# Tuning a minibinder against a FabA-like protein

The binder covered a surface of short helices, loops and a strand on a FabA-like domain-containing protein from Chromatiaceae. Much of this surface was hydrophobic, with a few charged side chains and exposed backbone groups. All structures and binding effects described here were computed, not measured.

Target sequence: MQTSRMPTRRISIPLEHPVFEGHFPGRPIMPGSLLIDLVLAAWENSGGDPVTSVPSVKFHRPVAPGDTLVLHFTPTITGTGAGVRFTCLREETLVCSGLLAPQAP

Starting binder, a helical protein of 84 residues: MSFMEYVLKNVTKEERKALYKEIVEKGKKRGDKESLELVERIESYPPDSFFALAFVVEFLLEIDKLKSPEDIVKFAKEVKKEKQ

Binder helix 4 lay across a hydrophobic patch formed by target V19, F20, F24, I29, P31 and L34, then ran past target G32 and S33 to the strand bearing K58 and F59. The binder's N-terminus hydrogen-bonded to target D37, and binder K67 paired its backbone with that of target V54. Each design was made from the best design so far, and its mutations were carried forward only if it improved the prediction.

## 1. F3->R

The model predicted greatly impaired binding for F3->R. Binder F3, in helix 1, had rested against target I36 and V54 while its backbone hydrogen-bonded to target D37. The variant could not be placed reliably, plausibly because arginine brought a charge to a hydrophobic spot.

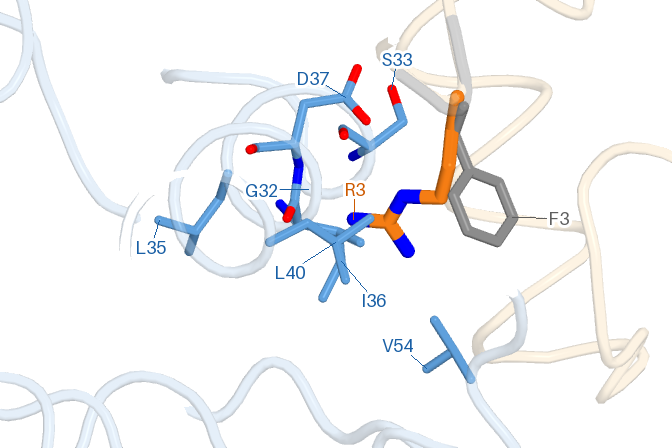
F3->R overlaid on the earlier pose, with the old side chain gray, the new one orange and target residues, including I36, D37 and V54, blue. Here and below, any dashes link polar atoms that lie close in one sampled model; the discussion ignores those that don't recur across predictions.

## 2. R16->K

The R16->K variant was expected to bind about as well as the starting design. Neither side chain at this helix 2 position made steady contact with the target, and the positive charge was preserved. The mutation was not kept.

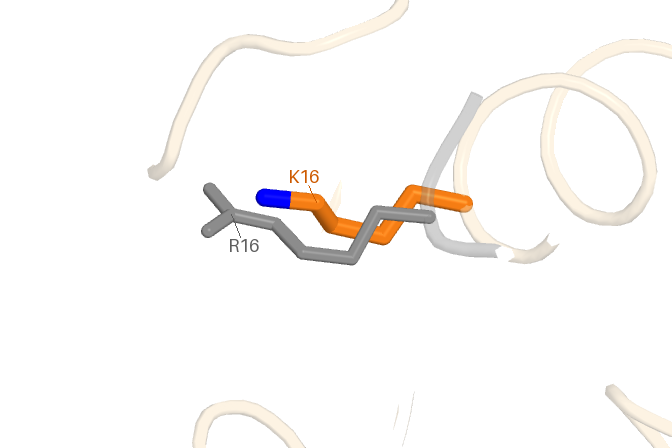
R16->K, with no target residue near enough to draw.

## 3. F3->Y/F50->E/E58->N

Computationally, the binder carrying F3->Y/F50->E/E58->N compared very unfavorably with the starting design, and no dependable binding mode emerged. Tyrosine added a hydroxyl near target I36 and V54, and glutamate put a charge where binder F50 had covered target V19 and L34. Asparagine shortened the side chain that had hydrogen-bonded to the backbone of target G32. Any of the three could have contributed.

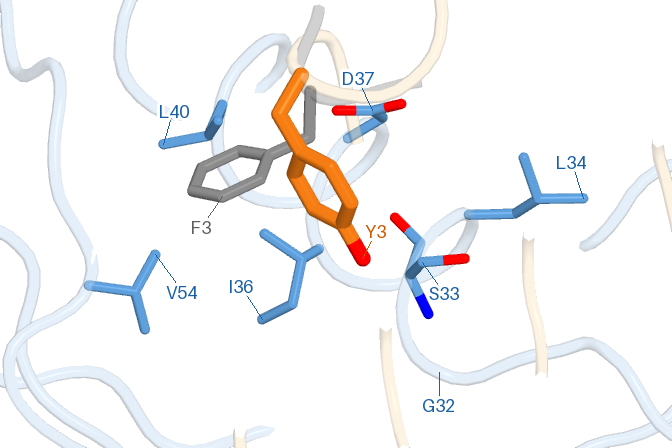
F3->Y overlaid on the earlier pose, near target I36, D37, L40 and V54.

## 4. F3->K

The binder with F3->K was predicted to bind far less avidly than the starting design, and its position on the target became uncertain. Lysine thus echoed arginine, suggesting that a long, positively charged side chain could not replace the phenyl ring against target I36 and V54.

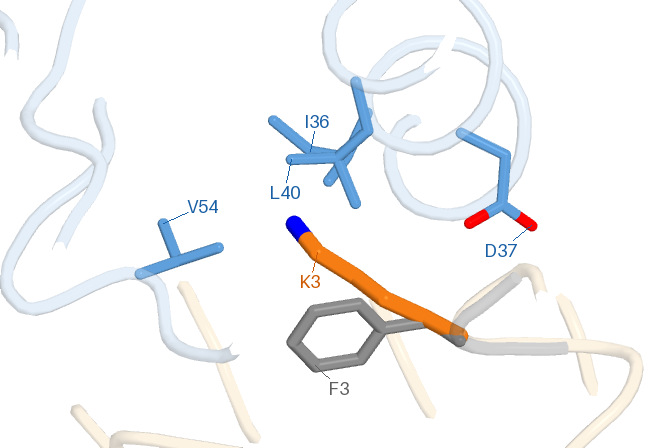
F3->K overlaid on the earlier pose, beside target I36, D37, L40 and V54.

## 5. S44->N

For S44->N, the model reported severely impaired binding. Binder S44, in helix 3, had no lasting contact with the target, yet the variant gave no trustworthy complex. The contacts did not explain this loss.

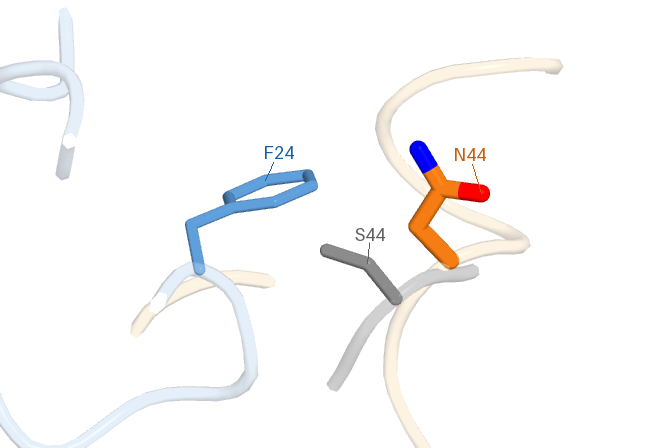
S44->N, shown with target F24.

## 6. E58->Y

The E58->Y variant was expected to bind much less tightly than the starting design. Binder E58, in helix 4, had fitted against target G32 and F59 and hydrogen-bonded to the G32 backbone. The variant had no well-defined placement. A carboxylate suits exposed backbone amides at the start of a helix, and a bulky phenol probably could not reproduce that arrangement.

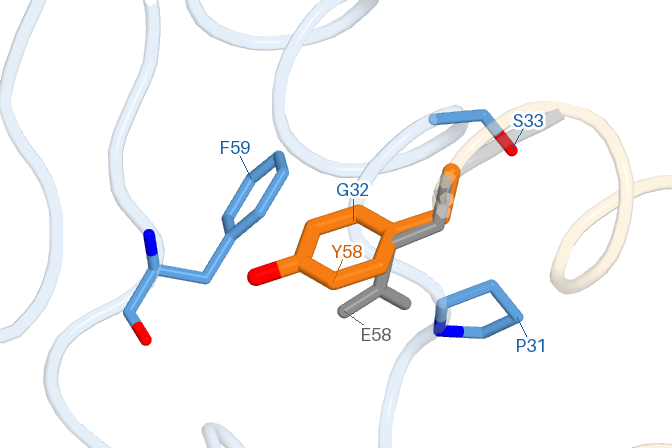
E58->Y overlaid on the earlier pose, with target P31, G32, S33 and F59.

## 7. F3->K/M4->H/E62->W

In the calculations, F3->K/M4->H/E62->W bound far less favorably than the starting design and yielded no reliable complex. Binder M4 had lain against target S33 and L34, while binder E62 had formed a salt bridge with target K58 and a hydrogen bond to the backbone of target F59. Histidine was more polar than methionine, and tryptophan lacked the carboxylate. F3->K had been very damaging alone, however, so the cost of the other two remained unknown.

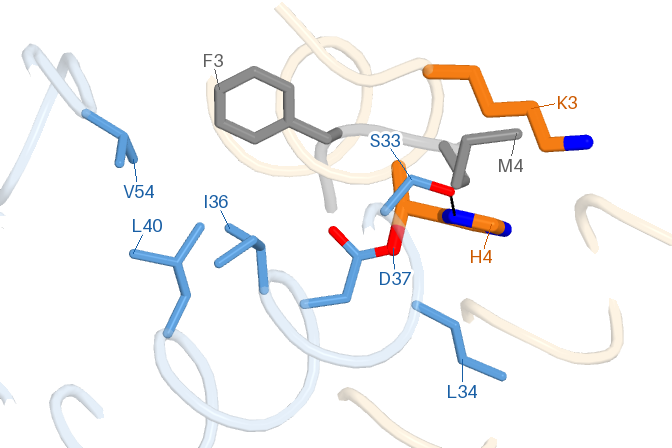
M4->H and F3->K, near target S33, L34, I36, D37 and V54.

## 8. E58->L

The binder with E58->L was predicted to hold the target far less avidly than the starting design, and it could not be positioned with confidence. Leucine was smaller than tyrosine, but its side chain could not hydrogen-bond to target G32. This suggested that the loss of the carboxylate mattered, apart from any added bulk.

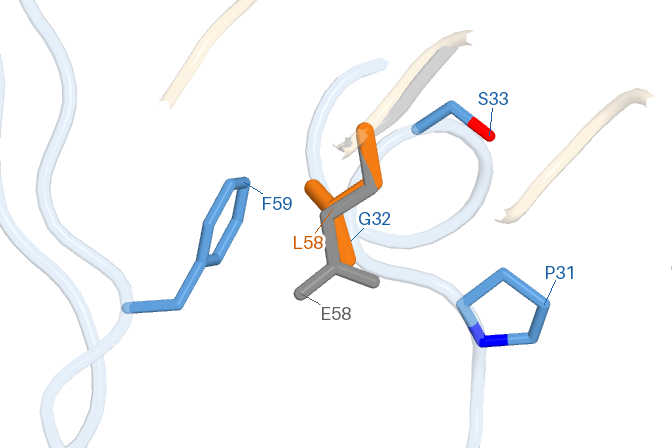
E58->L overlaid on the earlier pose, with target P31, G32, S33 and F59.

## 9. A54->L

The model indicated sharply impaired binding for A54->L. Binder A54, in helix 4, had sat against target P31, with its backbone hydrogen-bonded to target S33. No convincing complex remained, probably because this close approach left too little room for leucine.

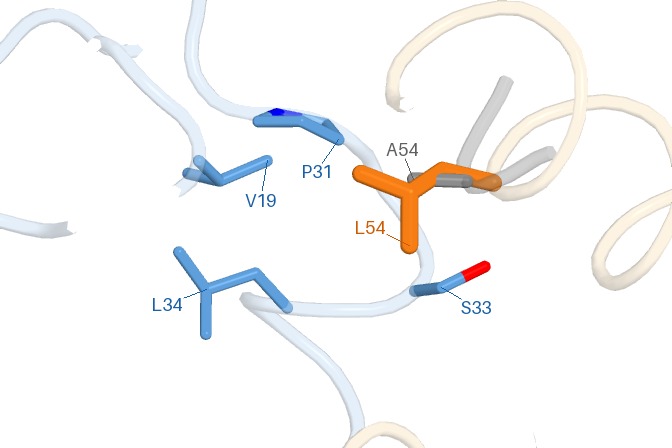
A54->L among target V19, P31, S33 and L34.

## 10. Y6->K/F51->M/I63->Y

The Y6->K/F51->M/I63->Y variant was expected to bind much more tightly than the starting design, and it became the best design so far. Of the three binder positions, only 51, in helix 4, steadily touched the target. Phenylalanine there had contacted target V19, F20, F24, P31 and L34, whereas methionine kept V19, F20 and P31. Elsewhere, binder M4 gained packing against target D37, and binder E34 lost its salt bridge to target K58.

Flexible methionine may have fitted the hydrophobic patch more comfortably than a rigid ring, or K6 and Y63 may have acted through the binder's own fold. None was tested alone, so the gain belonged to the set.

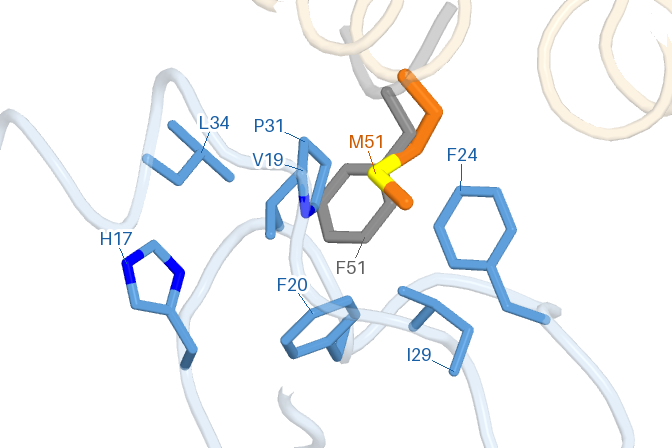
F51->M, with target residues including V19, F20, F24, P31 and L34.

## 11. R41->Y/Y45->F/F50->D

Computationally, the binder carrying R41->Y/Y45->F/F50->D bound comparably to design 10, which remained the best design so far. Binder Y41, in helix 3, leaned on target I29 as arginine had. In the following loop, binder F45 met target P25, whereas tyrosine had only grazed target F24 and P28. Binder D50 merely brushed target V19, giving up the phenylalanine's packing against V19 and L34. Either these changes mattered little, or gains and losses cancelled.

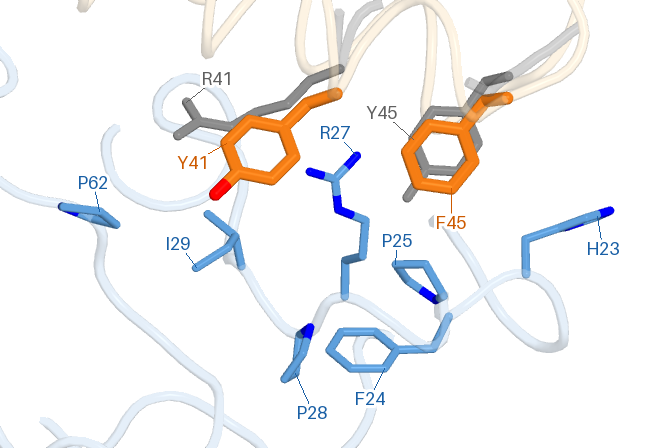
R41->Y and Y45->F, near target F24, P25, P28 and I29.

## 12. K83->R

The binder with K83->R was predicted to bind about as avidly as design 10. This helix 5 mutation preserved the charge, and neither residue engaged the target steadily. It was not carried forward.

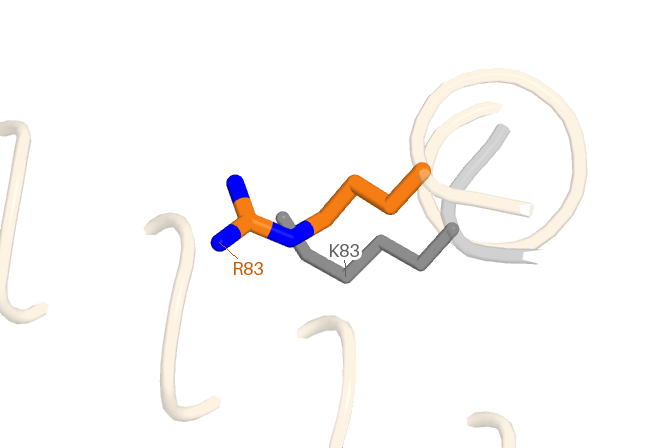
K83->R, with no target residue within drawing range.

## 13. F3->L/R41->P/A54->L

Modelling F3->L/R41->P/A54->L gave greatly impaired binding relative to design 10, with no secure placement. Leucine replaced the binder ring that now lay against target L40 and V54. Proline replaced the arginine touching target I29 and may have distorted helix 3. A54->L, beside target P31, had already been harmful alone in the starting design and might have been enough here too.

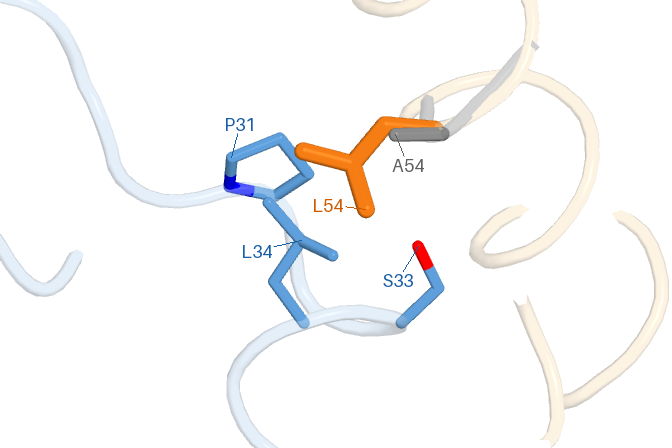
A54->L overlaid on the earlier pose, with target P31, S33 and L34.

## 14. Y45->F/F50->Q/E62->R

The Y45->F/F50->Q/E62->R variant was expected to bind far less tightly than design 10, and its binding mode was unresolved. Design 11 had tolerated Y45->F and a polar residue at binder position 50, which cast suspicion on E62->R. That mutation put a positive charge beside target K58 and removed the carboxylate that had bonded to the backbone of target F59. No variant isolated it, so this remained an inference.

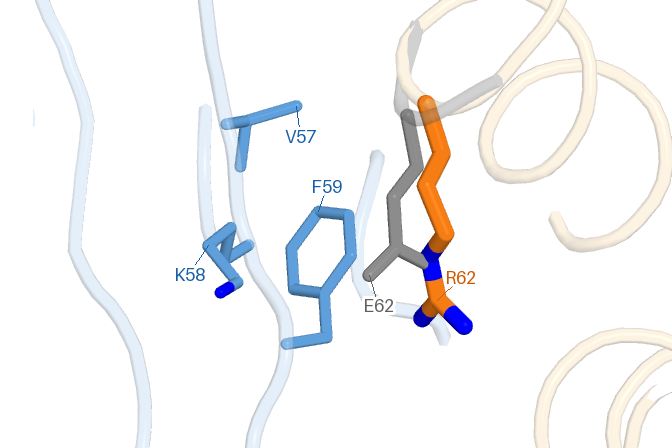
E62->R beside target V57, K58 and F59.

## 15. F55->V/L61->F/E62->Y

In the calculations, F55->V/L61->F/E62->Y compared very unfavorably with design 10. All three positions lay in helix 4. Binder V55 kept contact with target P31 but lost I29, and binder Y62 still touched target F59 but lost the backbone hydrogen bond and the contact with K58. Binder F61 pressed against target S33, I36, V54 and V57, which leucine had only skimmed, and also reached F59.

Binder A54 and S68 gained contacts with target L34 and S53, respectively. The added packing may have been crowding, or it may have failed to repay the interactions lost.

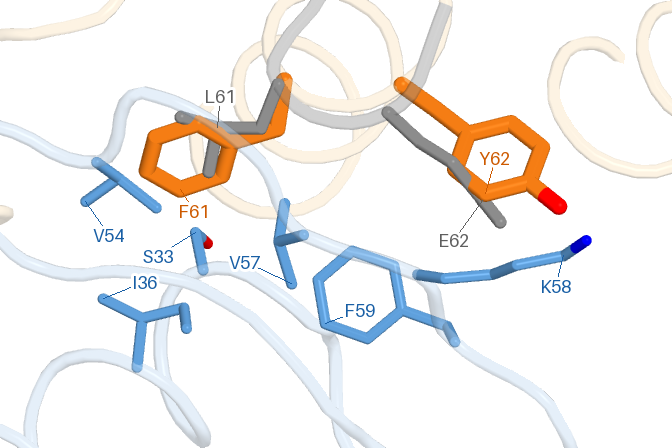
L61->F and E62->Y, with target S33, I36, V54, V57, K58 and F59.

## 16. I72->V

The binder with I72->V was predicted to bind much less avidly than design 10, and it could not be placed reliably. Binder I72, in helix 5, had no steady target contact, so the interface offered no explanation. Trimming a methyl group might have loosened the binder's internal packing.

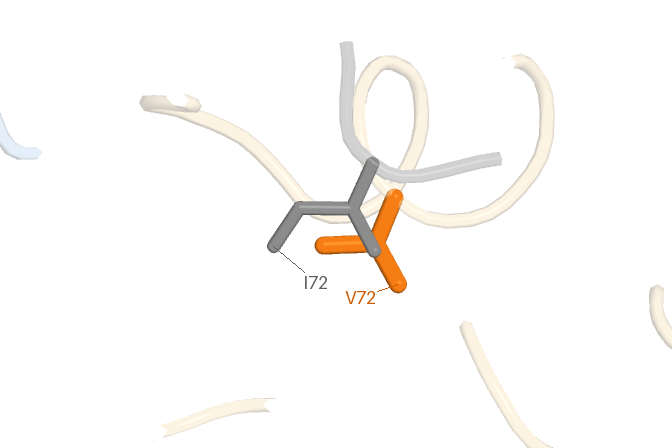
I72->V, with no target residue close enough to show.

## 17. E58->A

The model returned strongly impaired binding for E58->A relative to design 10. Alanine still touched target G32 but lost the hydrogen bond to its backbone and the contact with target F59. The binder shifted, taking its F50 off target V19 and its F55 off target I29. Aromatic, branched and small replacements had all fared badly, consistent with the glutamate anchoring helix 4.

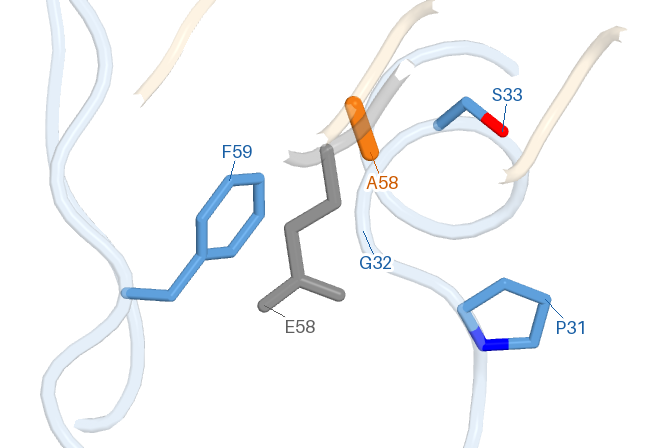
E58->A near target P31, G32, S33 and F59.

## 18. K80->Y

The K80->Y variant was expected to bind more tightly than design 10, and the mutation was kept. Neither residue at this helix 5 position steadily contacted the target. Elsewhere, binder F55 gained contact with target M30, binder L61 settled against target V54, and binder E70 hydrogen-bonded to target Q103. The benefit was presumably indirect, perhaps through a small adjustment of the helices.

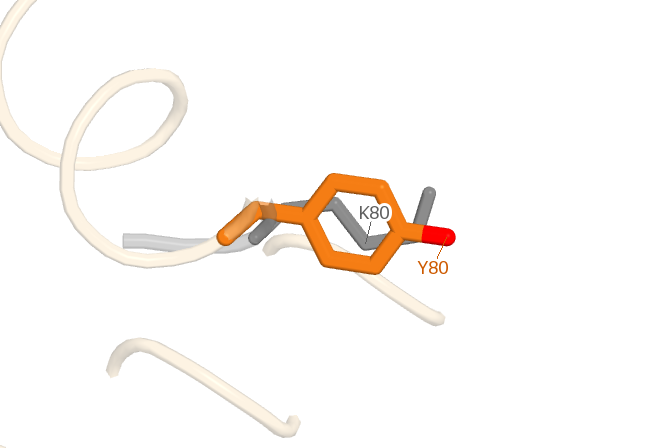
K80->Y, with no target residue near enough to appear.

## What the target wanted from a binder

Design 18 was the best overall. It carried Y6->K/F51->M/I63->Y/K80->Y, had a confidently modelled interface, and was predicted to bind far better than the starting design.

Final sequence: MSFMEKVLKNVTKEERKALYKEIVEKGKKRGDKESLELVERIESYPPDSFMALAFVVEFLLEYDKLKSPEDIVKFAKEVYKEKQ

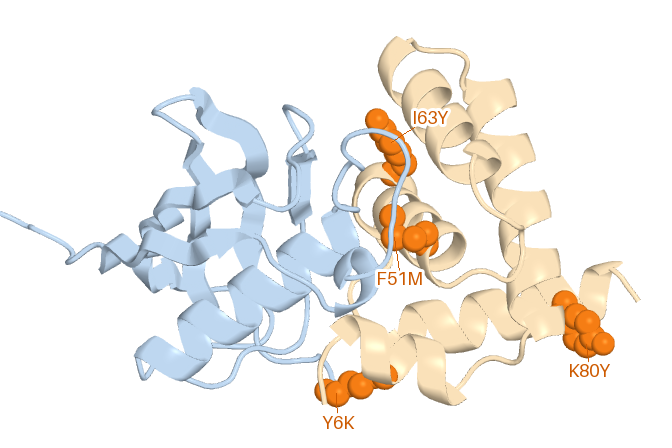
The whole final complex, with the target pale blue, the binder pale orange and the side chains that differ from the start as orange spheres.

The predictions favored an interface carried by binder helix 4, supported by N-terminal hydrogen bonds to target D37 and by backbone pairing between binder K67 and target V54. Among the contacting positions, single mutations argued most clearly for hydrophobic F3 against target V54, small A54 against target P31, and the E58 carboxylate at the backbone of target G32.

Combined mutations gave weaker support to flexible, nonpolar M51 and aromatic F55 on the target's hydrophobic patch, and to acidic E62 beside target K58 and F59. Binder positions 41, 45 and 50 tolerated one joint change.

The predictions disfavored positive charge at binder position 3, bulk at 54, and loss of the glutamate at 58 and possibly 62. They also favored keeping binder S44 and I72 and placing tyrosine at 80, so positions without steady target contact could not be assumed neutral.